The target was a glyoxalase/fosfomycin resistance/dioxygenase domain-containing protein from Kurthia, or possibly one domain of it.

Target sequence: MSPMQNSEKEILVSDLELSVDYYSTILGIQGEGSKFVDEKKKFVIHLKQATDVTEIHPKKLQPELYVCVDTVEELYSMYLTYRNNGALFAFNPRDTYEEGIRFKEFAIRDLDGYVIAFKTTLSKENQAVH

Its site lay mostly on helices and loops, where hydrophobic side chains were interspersed with charged residues and exposed backbone. The binder was a 65-residue miniprotein that met this surface with two helices and their connecting loop.

Starting binder sequence: NEQKKHLRSLIRFYEKSMKMALILKKMKKEDPGGPYLSEDYYQQQYDETKRRKDKAKAELKKLEQ

Modelled complex:
Amino acid sequence: MSPMQNSEKEILVSDLELSVDYYSTILGIQGEGSKFVDEKKKFVIHLKQATDVTEIHPKKLQPELYVCVDTVEELYSMYLTYRNNGALFAFNPRDTYEEGIRFKEFAIRDLDGYVIAFKTTLSKENQAVH
Amino acid sequence: NEQKKHLRSLIRFYEKSMKMALILKKMKKEDPGGPYLSEDYYQQQYDETKRRKDKAKAELKKLEQ
């Protein structure tokens, strides 16, 4: 029997129906019911109704979900769309680095303050500076 | 009916977003070096979201008459 290689992360939210609607219609993130996927990384986030608001612990900046975007042009288009729709940002587009790979990245905060990041890989620039 | 449902969802989104903006404004004030945007940003987001909410509420009221 081969093991399943899906990872699943539960996130407790204050209003499940509202958060599901927000992720699917405002953010346009792929999902089914209360489950949302990072298509590039195959991560699954499962939104669940919190019994008590004291169970809700968003991190200050660490994303709960990374959404991979194919091009820088698409990333900025999404950024502008979210900005024009009144989304609340954790940070505006900036360069980030992971394991020596350069990304362009921005993040929003959802209705409970959870951070959702959107990023795309950048080509390294040729530079003469050391 | 579908338009009314959409408007009700938007109003709830705006209400939650307004509360979050004020929370983050307070967090920035209490931790100026923290990973937050400016207090002015959060205030502007609060004000704009309130305008959007008031417009949606007015439109919903028209549809319910």

All structures and changes in binding described here came from computation, not experiment. Each mutant was compared with the parent sequence, the best design up to that point.

## Mutant 1

With Phe13Tyr/Tyr42His, the binder was predicted to bind much less tightly. In helix 1, Phe13 had rested against target Leu18, Asp21, Tyr22 and Ile26. Tyr13 hydrogen-bonded to the target's Gly86 backbone and reached Leu111, but left Leu18 and Asp21. In helix 2, the smaller His42 lost tyrosine's contact with target Leu88. Either edit could have been responsible.

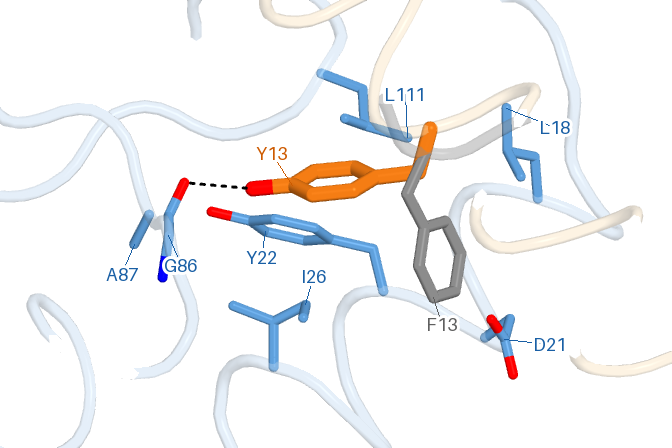
Phe13Tyr near target Leu18, Tyr22, Ile26 and Gly86, with the old side chain gray, the new one orange and target residues blue. The close-ups each come from a single predicted structure, whose polar contacts are dashed; the text goes by what most predictions agree on, which may be fewer bonds.

## Mutant 2

Checked in silico, Lys16His/Ser17Tyr looked like a major downgrade. Lys16 of helix 1 had hydrogen-bonded to target Ser14 and lain along Leu18 and Leu111, while Ser17 only grazed target Gly86 and Leu88. The mutant could not be placed reliably, so histidine's shorter reach and tyrosine's bulk remained only possible explanations.

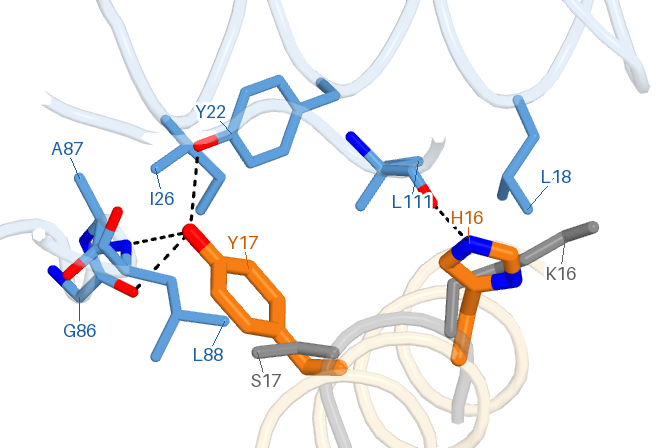
Lys16His/Ser17Tyr beside target Leu18, Gly86, Leu88 and Leu111.

## Mutant 3

The Leu24Thr/Arg52Phe variant was predicted to engage the target more strongly than the parent sequence. In helix 1, Leu24 had touched target Leu88 and Arg109, whereas threonine's hydroxyl hydrogen-bonded to Arg109. In helix 2, Phe52 gave up arginine's hydrogen bonds to the target's Asn84 and Asn85 backbone without finding a stable partner. Their contributions could not be separated, and both edits were carried forward.

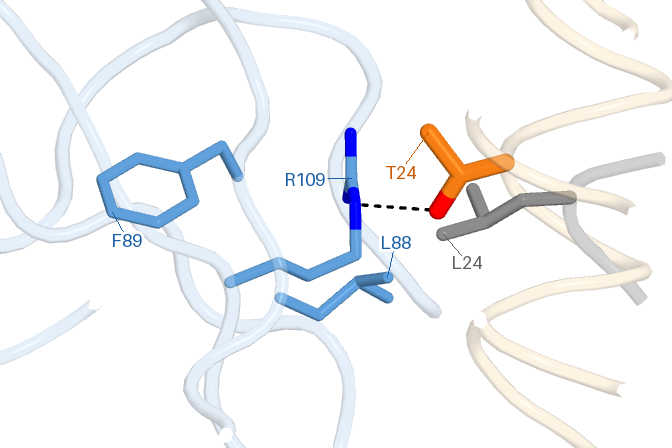
Leu24Thr beside target Leu88 and Arg109.

## Mutant 4

When introduced into the binder, Met27His/Tyr42Arg severely impaired predicted binding. Met27 of helix 1 had lain against target Pro58, Lys60 and Arg109. Tyr42 had touched target Leu88 and hydrogen-bonded to the Phe89 and Ala90 backbone. No dependable model of the complex emerged to show what either replacement did.

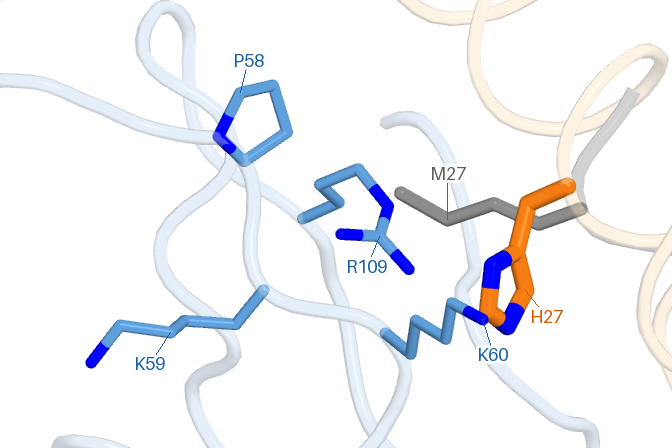
Met27His, overlaid on the earlier design's pose, near target Pro58, Lys60 and Arg109.

## Mutant 5

With Met27Glu, the binder was expected to bind more tightly. Glutamate retained methionine's contact with target Lys60 and formed a salt bridge with Arg109, while binder Glu30 gained one with Lys60. A long, acidic side chain probably suited this basic patch better than a neutral one. The edit joined the parent sequence.

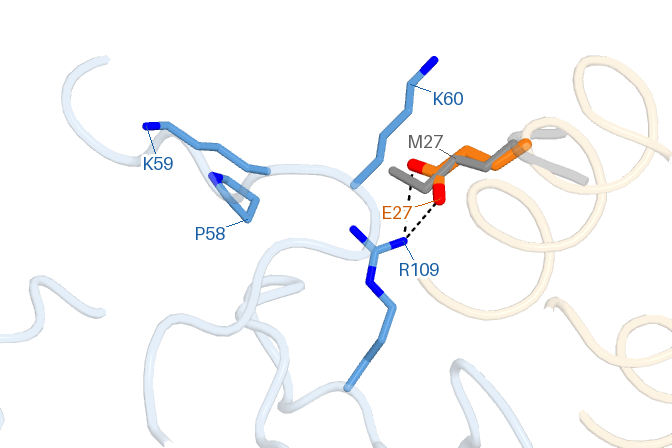
Met27Glu near target Lys60 and Arg109.

## Mutant 6

In silico, Lys16Asp/Ile23Glu appeared to be a large setback. Its binding mode was uncertain. Aspartate replaced the long, positive side chain that had reached target Ser14, Leu18 and Leu111, and may have been repelled by nearby Asp15. Ile23, also in helix 1, had merely brushed target Arg109.

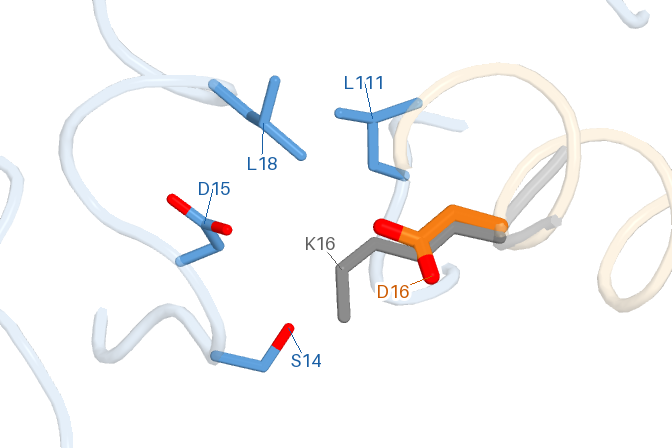
Lys16Asp, superimposed on the earlier design's pose, near target Ser14, Asp15, Leu18 and Leu111.

## Mutant 7

The Glu27Ser/Tyr42Gln variant was predicted to engage the target far less strongly than the parent sequence. No trustworthy placement was found. Serine could not reproduce the salt bridge to target Arg109, and glutamine lacked the ring that had met target Leu88, so either loss might have mattered.

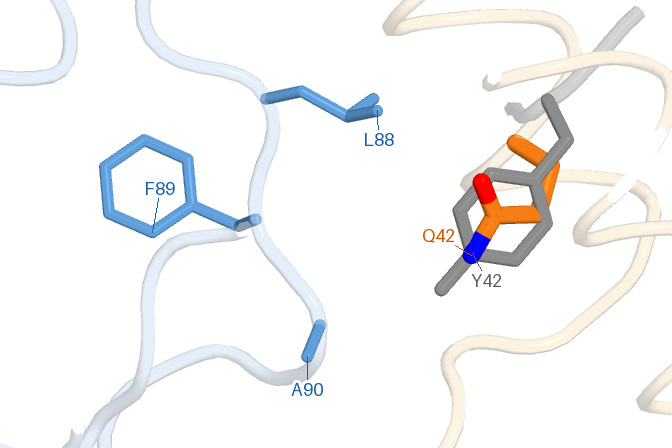
Tyr42Gln near target Leu88, Phe89 and Ala90.

## Mutant 8

Introducing Ala21Gly/Glu30Tyr into helix 1 greatly weakened computed binding. Glycine, like alanine, only skimmed target Leu88, but it tends to destabilize helices. Tyr30 forfeited the salt bridge to target Lys60 and found no lasting substitute. The binder's loop also lost contacts with target Leu61, Phe89 and Arg94.

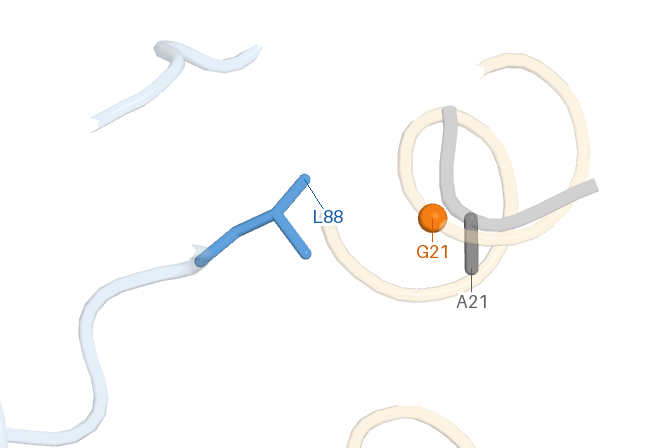
Ala21Gly beside target Leu88.

## Mutant 9

With Thr24Val/Leu37Glu, modelled binding was much weaker. Valine touched target Arg109 but had no hydroxyl to hydrogen-bond with it. In the loop, Leu37 had contacted target Phe89, Phe91 and Asn92; glutamate kept Phe91 and bonded to the Asn92 backbone. The binder shifted, and its Glu27 and Glu30 lost their salt bridges, a plausible cost.

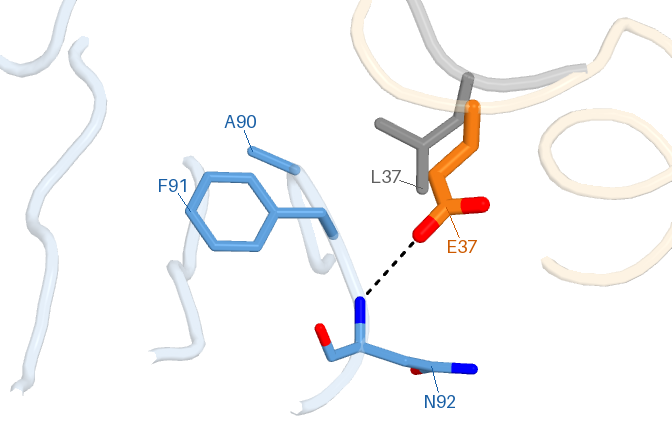
Leu37Glu near target Phe91 and Asn92, with the old binder laid onto the new pose.

## Mutant 10

Evaluated computationally, Lys16Arg/Leu37Phe looked like a substantial downgrade. Arginine kept lysine's partners and added a salt bridge to target Asp112 and a hydrogen bond to the Leu111 backbone. The bulkier Phe37 no longer met target Phe89, the binder moved, and its Pro35 left target Leu61 and Phe91. These loop losses may have outweighed the new bonds.

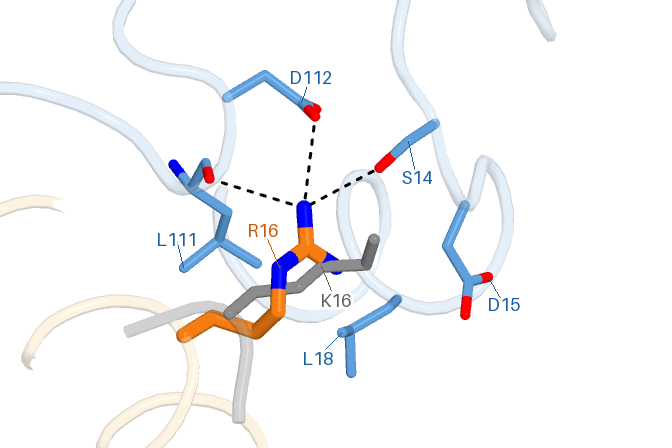
Lys16Arg among target Ser14, Leu18, Leu111 and Asp112.

## Mutant 11

The Thr24Leu/Leu37Ile variant was computed to engage the target much more weakly than the parent sequence. Restoring Leu24 removed the hydroxyl that had bonded to target Arg109, while isoleucine changed the branching of the side chain facing target Phe89 and Phe91. The complex was too uncertain to reveal a cause.

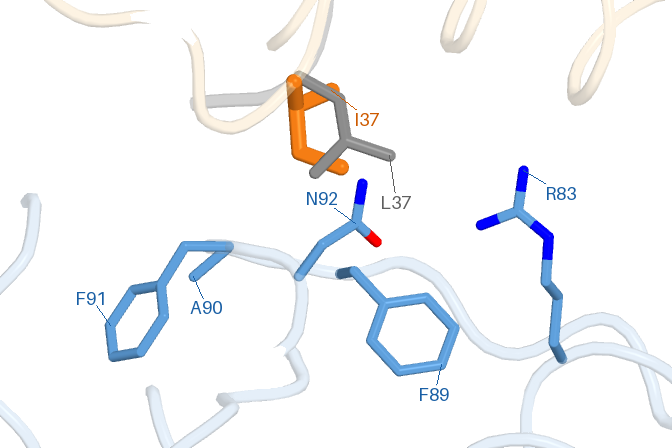
Leu37Ile near target Phe89, Phe91 and Asn92.

## Mutant 12

Once introduced, Arg12His/Tyr36Asp sharply reduced predicted binding. Arg12 of helix 1 had formed a salt bridge with target Asp15, whereas histidine simply leaned on Leu18. In the loop, Asp36 lost tyrosine's contact with target Leu61 and scarcely reached Arg94. A charge pair and a hydrophobic contact had thus disappeared together.

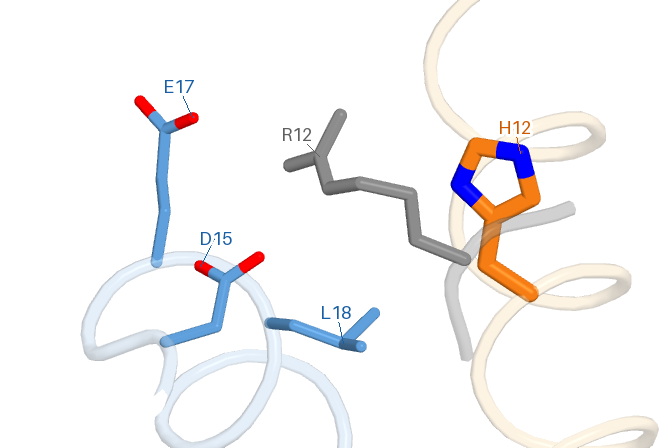
Arg12His near target Asp15 and Leu18.

## Mutant 13

With Tyr41His/Gln45Asn, the binder was expected to bind far less tightly. These helix 2 residues had hydrogen-bonded to the target backbone, Tyr41 at Ala87 and Phe89, and Gln45 at Gly86 and Ala87. His41 made no persistent contact, and Asn45 retained only glutamine's contact with target Leu88. The replacements were probably too short to reach that backbone.

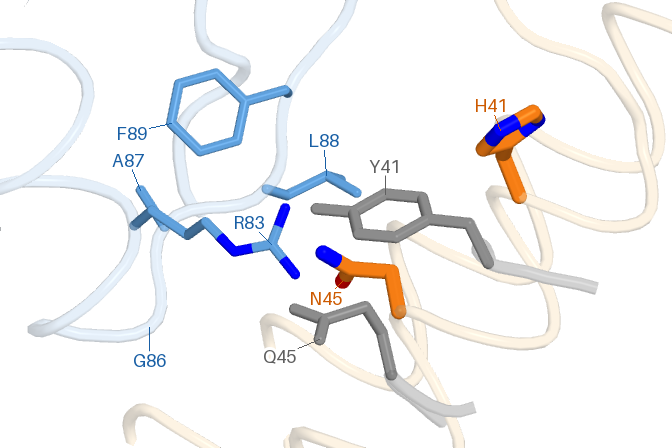
Tyr41His/Gln45Asn along target Gly86, Ala87, Leu88 and Phe89.

## Mutant 14

Checked in silico, Arg12Val looked like a severe downgrade. Like histidine before it, valine touched target Leu18 but lost the salt bridge to Asp15. Binder Leu37 and Tyr41 also disengaged from target Phe89. Because this edit stood alone, it showed arginine's advantage directly, most likely owed to its charge and reach.

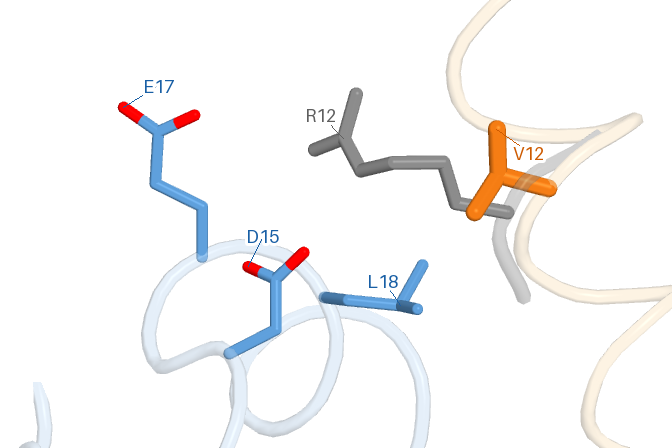
Arg12Val near target Asp15 and Leu18.

## Mutant 15

The Phe13Ile/Leu37Pro variant was predicted to engage the target more strongly than the parent sequence. Phe13 by then touched only target Tyr22 and Leu111; isoleucine also met Leu18, Asp21 and Ile26, suggesting a better fit to this largely hydrophobic patch. Pro37 kept only target Phe91. The binder shifted, its Tyr14 gaining target Ile26 and the Asn85 backbone while its Glu30 lost the bridge to Lys60. Both edits were retained, with the credit undivided.

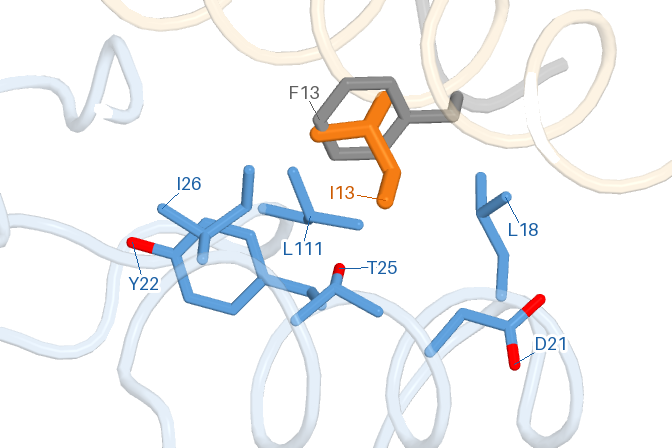
Phe13Ile among target Leu18, Asp21, Tyr22, Ile26 and Leu111.

## Mutant 16

When introduced, Lys16Arg/Pro37Leu impaired modelled binding. Lys16 now bridged to target Asp112 itself, so arginine added only a bond to the Leu111 backbone while losing Leu18. Leu37 touched target Phe91 as proline had, but binder Pro35 lost its backbone bond to target Arg94, and Tyr41 left target Phe89 and Phe91. Proline's rigidity may have helped position these neighbors.

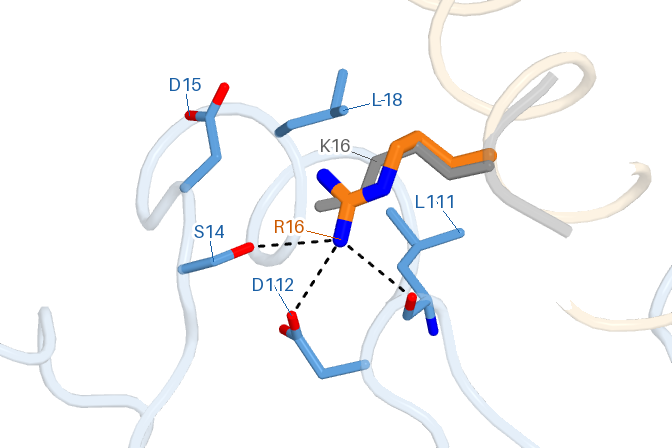
Lys16Arg beside target Leu18, Leu111 and Asp112.

## Mutant 17

With Met20Asn/Glu27Asp, predicted binding fell steeply. Met20 of helix 1 had nestled among target Leu88, Arg109, Asp112 and Gly113; asparagine exchanged this packing for hydrogen bonds to the Asp110 and Leu111 backbone. Asp27 stayed against target Lys60 but lost Leu61 and the Arg109 salt bridge, suggesting that charge without length was insufficient.

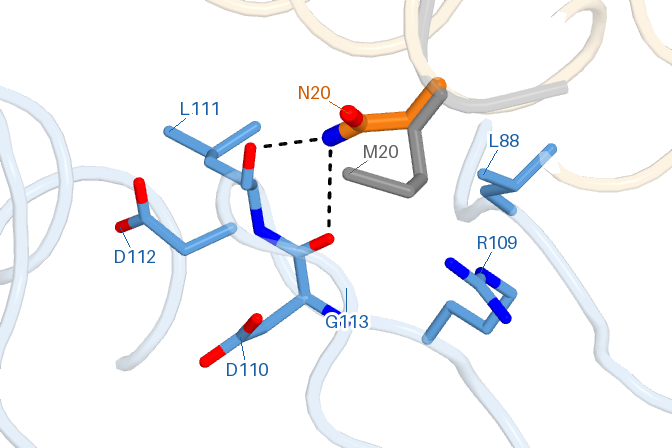
Met20Asn among target Leu88, Arg109, Asp110, Leu111 and Asp112.

## Mutant 18

In silico, Tyr36Leu/Phe52Tyr looked like a downgrade. Tyr36 had contacted target Leu61, Ala90 and Phe91 and hydrogen-bonded to the Leu61 backbone; leucine preserved only the packing against Leu61. Phe52 had by now settled against target Asn84, Asn85 and Gly86, and tyrosine added bonds to the Arg83 and Asn84 backbone. That gain apparently did not offset the loop's losses.

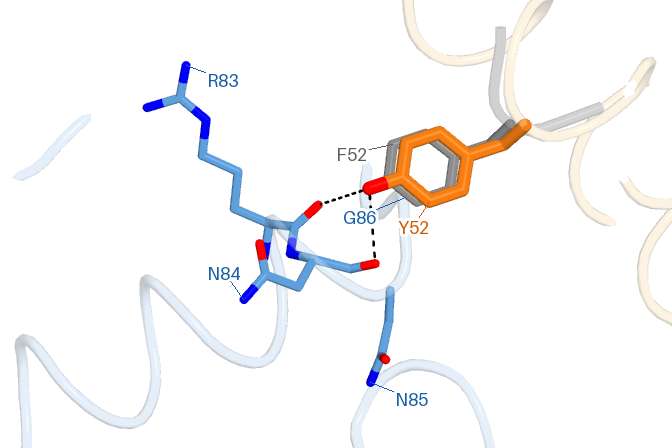
Phe52Tyr beside target Arg83, Asn84, Asn85 and Gly86.

## The resulting design

The best design was mutant 15, carrying Phe13Ile/Leu24Thr/Met27Glu/Leu37Pro/Arg52Phe. It was predicted to bind far better than the starting binder, and its interface was modelled with confidence.

Final binder sequence: NEQKKHLRSLIRIYEKSMKMALITKKEKKEDPGGPYPSEDYYQQQYDETKRFKDKAKAELKKLEQ

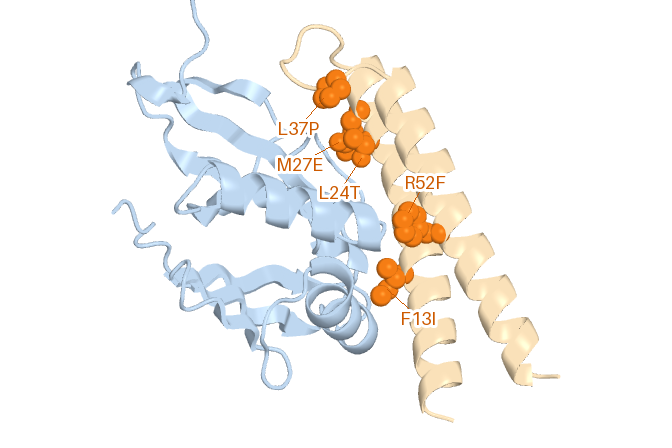
The final complex, with the target pale blue, the binder pale orange and side chains that differ from the start as orange spheres.

In helix 1, the predictions favored long side chains of complementary charge: Arg12 for target Asp15, Lys16 for Asp112, and Glu27 for Arg109 and Lys60. Between them, they favored hydrophobic Ile13 against target Leu18, Tyr22 and Ile26, Met20 against Leu88, and a hydroxyl at position 24 for Arg109.

In the loop, the preferred design set Tyr36 against target Leu61 and compact Pro37 against Phe91. In helix 2, Tyr41, Tyr42 and Gln45 supplied long, hydrogen-bonding side chains for the target's Leu88 to Asn92 stretch, with Phe52 covering Asn84 to Gly86.

The predictions disfavored shortening the charged residues, replacing the tyrosines at 36, 41 and 42, and gaining hydrogen bonds at the expense of packing. Only the preferences at positions 12 and 27 rested on single edits; the others were inferred from paired edits and modelled contacts.